Client: What is the target, and where does the binder sit?

Consultant: It is a protein tyrosine phosphatase from Dialister, possibly just one domain. The site is a patch of loops and helices with aromatic and acidic side chains. Every structure here is modelled, and every verdict on binding is a prediction drawn from those models, not a measurement.

Client: The target sequence is: MTMQNHEDKLHILFICHGNICRSPMAEMIMKDMVRQRGLDGKYEISSMAATTEEVGHDIYPPAQRTLAAHHIPFTKRRAALMTRKDYEEADYVIAMDEENLDDLSRLTQGDPEKKISRLLDWAGETRDVADPWYTGNFEKTYEDIAKGCRAVLEKLS

The starting minibinder, our first parent, is: MRPLTDEEIRRLLREHGHKMRVEDGGEFDFEDALEVVREFLRELLRDHPGAALDEVARRLRRKLREHGYPITRRDMRDFFEEFKEYLFR

If the binder carried L53F, would binding get stronger?

Consultant: No, it is predicted to weaken. Leu53, in the binder's third helix, packs against target Tyr134, whereas Phe finds no lasting contact. Binder Arg62 also loses its salt bridge to target Glu99. The rigid ring may fit poorly here.

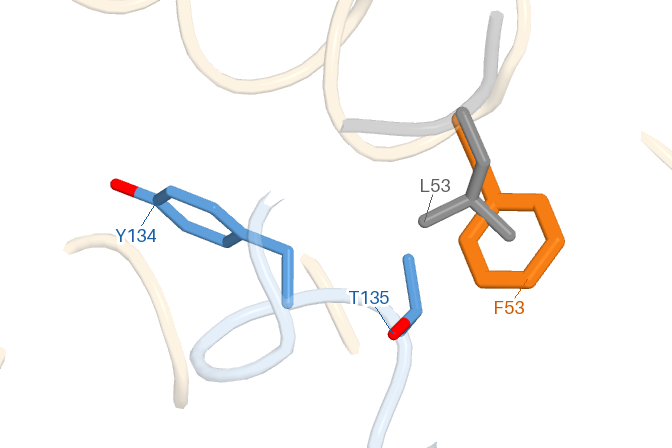
L53F beside target Tyr134 and Thr135, with the old side chain gray, the new one orange and target residues blue. These views use one predicted model apiece and draw its polar contacts as dashes; some don't hold up in repeat predictions, and the text doesn't count them.

Client: Is R61Y a gain, a loss or neutral?

Consultant: A large predicted loss. Binder Arg61, also in the third helix, forms a salt bridge with target Glu53. Tyr has no positive charge to offer, and the complex cannot be modelled with confidence.

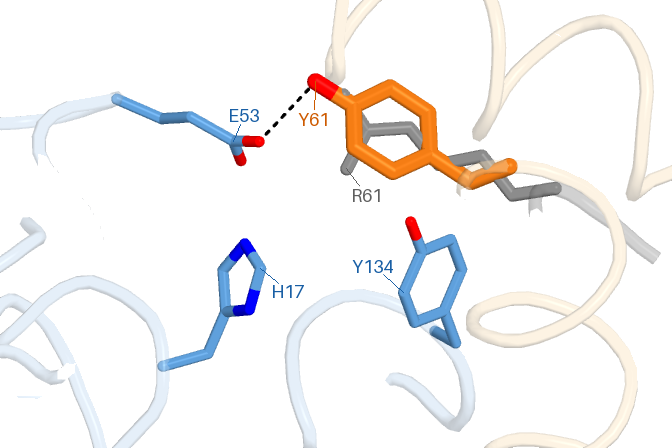
R61Y with target His17, Glu53 and Tyr134.

Client: Characterise the outcome of R61M.

Consultant: Severely impaired binding is predicted, again without a reliable pose. Met is long and flexible like Arg but neutral, which suggests that reach alone cannot replace the attraction to target Glu53.

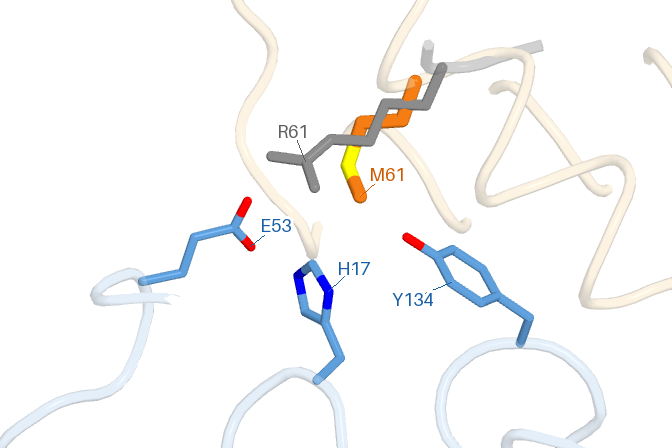
R61M with target His17, Glu53 and Tyr134.

Client: Which way does affinity move with R73Y?

Consultant: Upward, in the prediction. Arg73, in the binder's fourth helix, lies against target His17 and Trp133 and forms salt bridges with target Glu54 and Asp131. Tyr gives up those bridges but extends the packing to Glu54 and Tyr134 and hydrogen-bonds to Asp131. It keeps a backbone hydrogen bond with target Trp133 and adds one with target Glu53. A ring with a polar tip seems to suit this mixed aromatic and acidic surface.

Elsewhere, binder Lys84 gains a hydrogen bond to target Tyr134's backbone, while binder Arg58 loses its bridge to target Glu99. This becomes the parent.

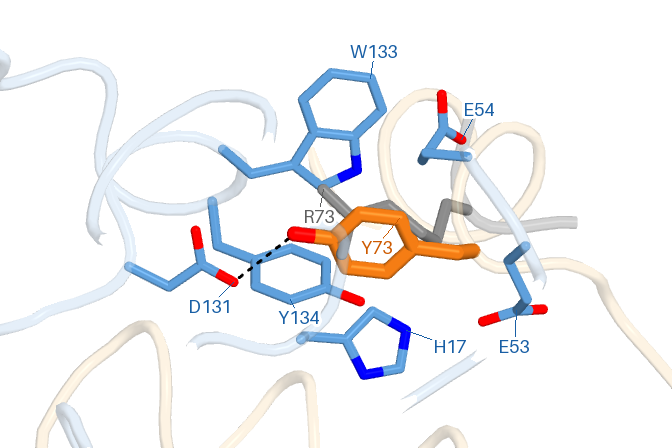
R73Y among target His17, Glu53, Glu54, Asp131, Trp133 and Tyr134.

Client: Would Y73F together with R74E strengthen binding?

Consultant: No, it is expected to weaken sharply, and no dependable pose emerges. Phe lacks the hydroxyl that likely bonds to target Asp131. Binder Arg74 rests on target Trp133 and pairs with target Glu54, which Glu would probably repel. Either edit could be responsible.

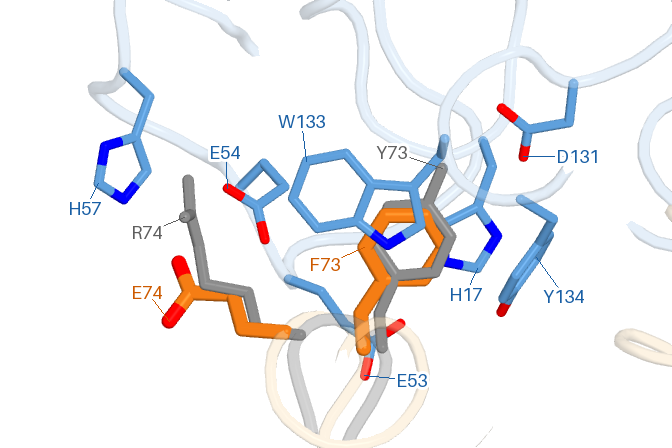
Y73F and R74E laid onto the parent's pose, near target His17, Glu53, Glu54, Asp131 and Trp133.

Client: How would you label L53E with R58K?

Consultant: A predicted gain. Binder Leu53 packs on target Tyr134 and Thr135, which Glu only grazes. At binder position 58, Lys keeps Arg's salt bridge to target Asp97 and its packing on Glu99. It loses the bridge to target Asp128, touches Tyr134 and sits near the like-charged target Arg22. These contacts do not explain the gain, and neither edit can be credited alone. Both enter the parent.

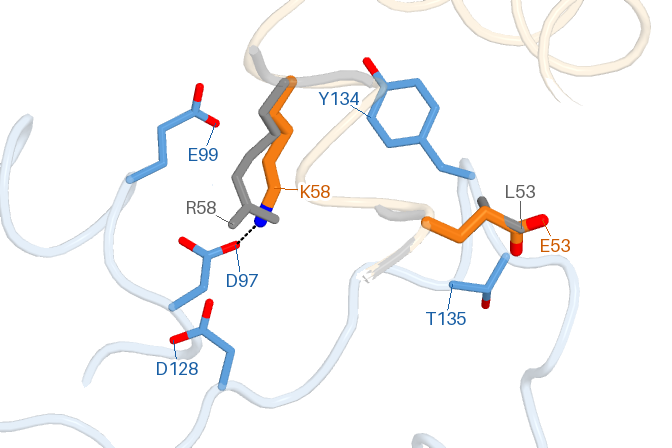
R58K and L53E with target Asp97, Glu99, Asp128, Tyr134 and Thr135.

Client: What is the outcome of D54R with A57S?

Consultant: Greatly impaired binding is predicted, with no trustworthy pose. Binder Asp54 nestles against target Ala130, Asp131, Tyr134 and Thr135 and hydrogen-bonds to Asp131's backbone. Binder Ala57 packs on that same Tyr134. Arg might complement nearby target Asp97, but it is bulky and cannot accept a hydrogen bond as Asp does, while Ser makes a nonpolar contact polar. Their effects cannot be separated.

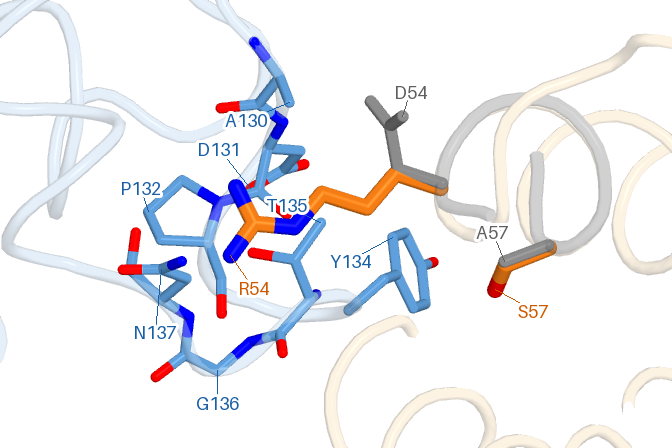
D54R and A57S laid onto the parent's pose, near target Ala130, Asp131, Tyr134 and Thr135.

Client: Where does R61K take the affinity?

Consultant: Essentially nowhere, by prediction. Lys preserves the salt bridge to target Glu53, and binder Tyr73 and Arg74 pick up contacts with target Glu53 and Glu54 respectively. Set beside the neutral replacements, this suggests that positive charge is what counts. The parent keeps Arg.

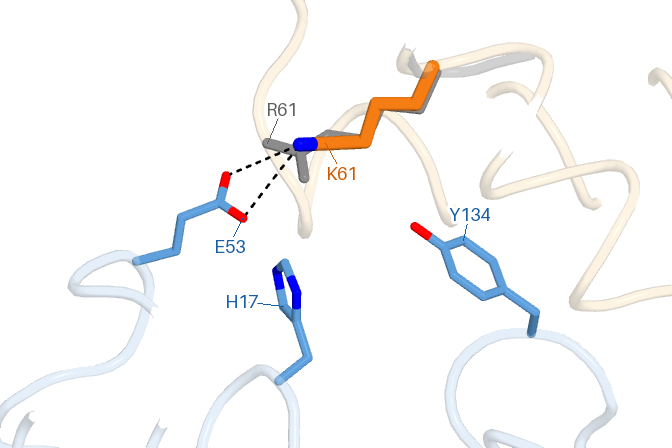
R61K with target His17, Glu53 and Tyr134.

Client: If this parent carried R61Y, would it bind more strongly?

Consultant: No, predicted binding falls steeply, and the pose is again uncertain. The edits adopted since the earlier attempt apparently cannot make up for the missing bridge to target Glu53.

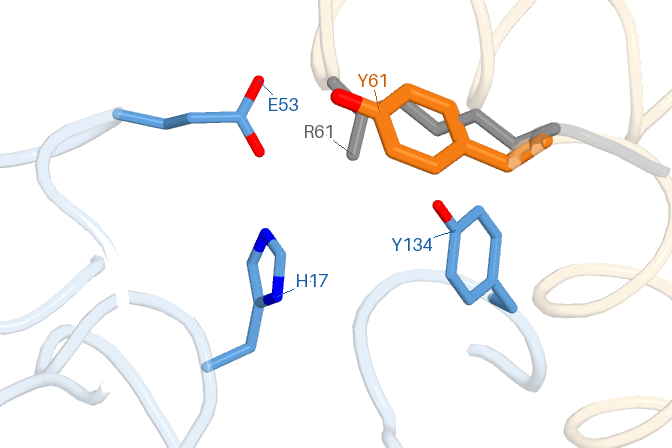
R61Y laid onto the parent's pose, with target His17, Glu53 and Tyr134.

Client: Gain, loss or neutral for A57E?

Consultant: A large predicted loss. Glu still touches target Tyr134, as Ala does, but the binder shifts. Binder Asp54 loses its contact with target Ala130 and its bond to Asp131's backbone, while binder Arg61 picks up target Glu99 and Tyr134. The longer, charged side chain probably pushes the helix out of its seat.

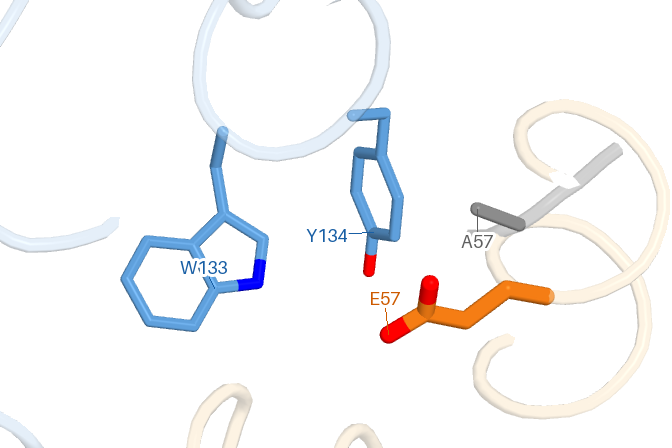
A57E beside target Trp133 and Tyr134.

Client: Characterise A57E combined with M76F.

Consultant: Heavily impaired binding is predicted, with no convincing pose. Binder Ala57 and Met76 both pack on target Tyr134, from different helices, and enlarging them may crowd that ring. A57E is already damaging alone, so this says little about Phe76.

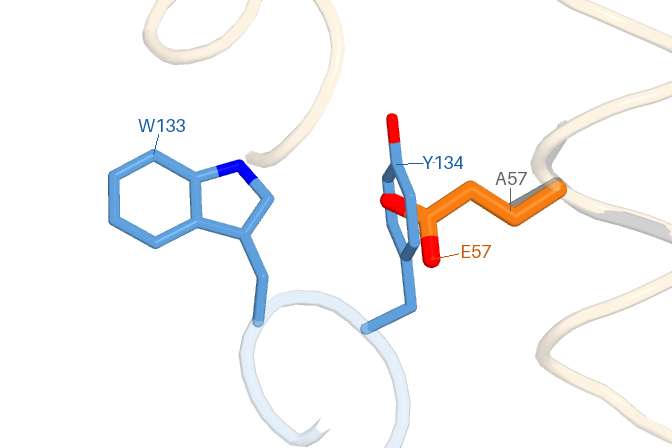
A57E laid onto the parent's pose, beside target Trp133 and Tyr134.

Client: Which direction does affinity go with E81Q?

Consultant: Upward, as modelled. Glu81, in the binder's fourth helix, has no persistent contact with the target. Gln hydrogen-bonds to the backbone of target Tyr134, and binder Tyr73 shows its backbone bond with target Glu53 again. An amide can donate a hydrogen bond where a carboxylate cannot, which plausibly explains the gain. The parent takes this edit.

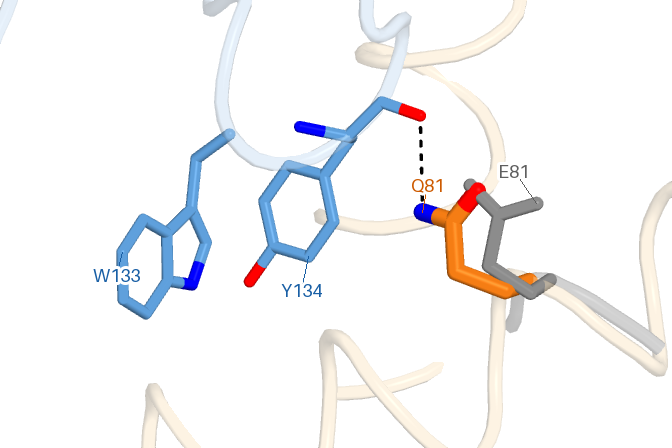
E81Q beside target Trp133 and Tyr134.

Client: Would Y73E make binding stronger?

Consultant: No, it is predicted to become much weaker. Glu hydrogen-bonds to target His17 and holds on to Trp133, but loses Tyr's contacts with target Tyr134 and Asp131. It also puts negative charge beside target Glu53 and Glu54. That repulsion and the lost packing seem to outweigh binder Lys58's new bridges to target Glu99 and Asp131.

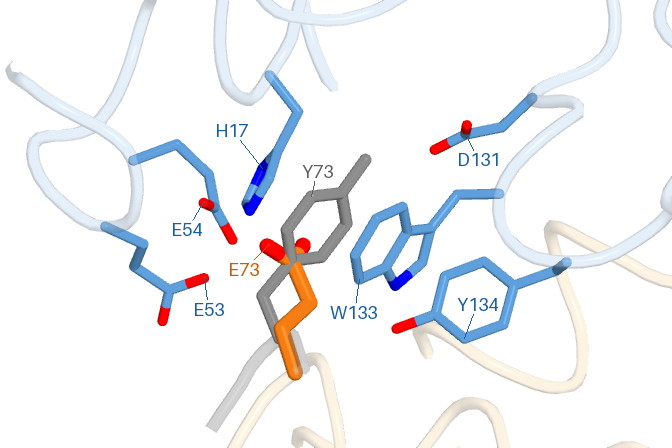
Y73E among target His17, Glu53, Glu54, Asp131, Trp133 and Tyr134.

Client: How would you label Y73R?

Consultant: A predicted loss, though milder than with Glu. Arg restores the salt bridges to target Glu54 and Asp131 but does not pack on target Tyr134. Matching the local charge appears to be worth less than Tyr's broader fit.

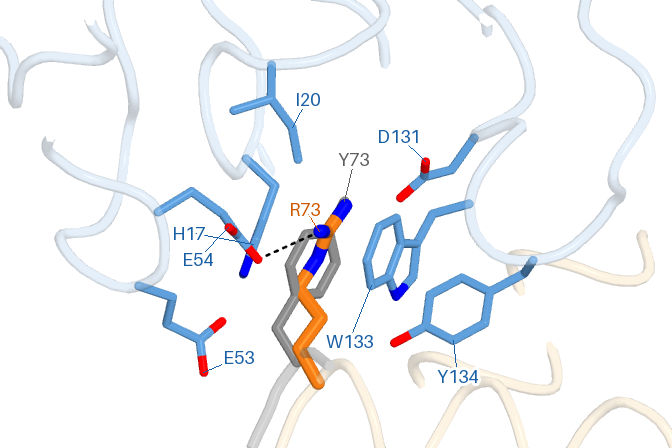
Y73R among target His17, Ile20, Glu53, Glu54, Asp131, Trp133 and Tyr134.

Client: What is the outcome of D54Q with M76V?

Consultant: Strongly impaired binding is predicted, and the binder cannot be placed reliably. The longer Gln may disturb binder Asp54's fit against target Asp131's backbone. The short, branched Val may not reach target Tyr134 as Met does. Either or both could matter.

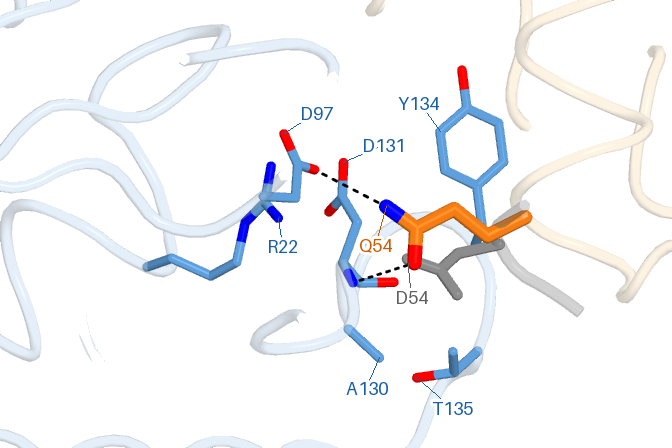
D54Q laid onto the parent's pose, near target Arg22, Asp97, Ala130, Asp131, Tyr134 and Thr135.

Client: Which way does affinity move with Y73R plus Q81D?

Consultant: Downward, by prediction. Binder Arg73 bridges to target Asp131 but lies near the positive target Arg22 and lacks Tyr's packing on target Tyr134. Asp81 loses Gln's bond to that residue's backbone, and binder Phe80 loses contact with it too. Y73R is unfavorable alone, so Q81D's share is unclear.

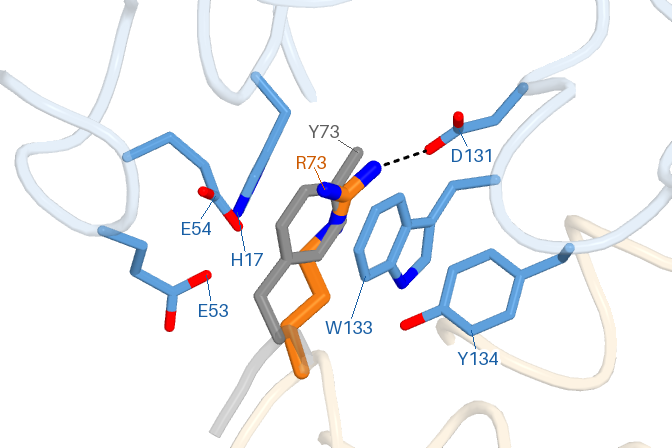
Y73R among target His17, Glu53, Glu54, Asp131, Trp133 and Tyr134.

Client: Which design comes out best?

Consultant: The parent carrying L53E, R58K, R73Y and E81Q. Its interface is modelled confidently, and it is predicted to bind far better than the start.

Its sequence is: MRPLTDEEIRRLLREHGHKMRVEDGGEFDFEDALEVVREFLRELLRDHPGAAEDEVAKRLRRKLREHGYPITYRDMRDFFQEFKEYLFR

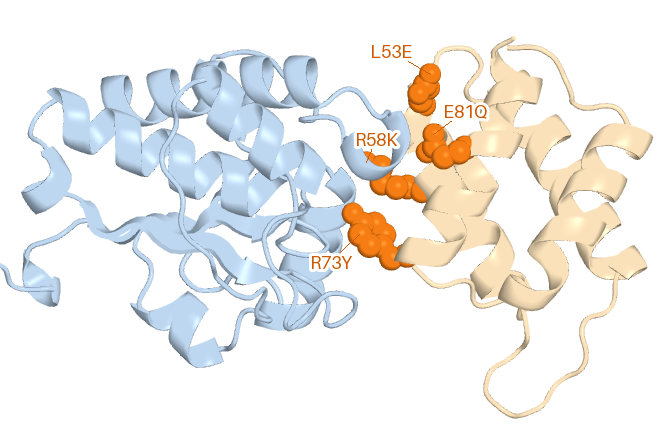
The final complex, with the target pale blue, the binder pale orange and the changed side chains as orange spheres.

Client: What does this target want from a binder?

Consultant: The predictions favor surrounding target Tyr134. Binder Asp54, Ala57, Tyr73, Met76 and Phe80 pack on it, while Gln81 and Lys84 bond to its backbone. Binder Tyr73, Arg74 and Arg77 cover neighboring target Trp133.

On the binder, they favor Tyr over a charged residue at 73, small Ala at 57, an amide at 81, and Arg or Lys at 61 to meet target Glu53. Lys58, facing target Asp97, is supported only together with binder Glu53. Asp54, Arg74 and Met76 look worth keeping, though they change only in paired edits.

They argue against Phe at binder position 53, neutral side chains at 61, and Glu at 57 or 73.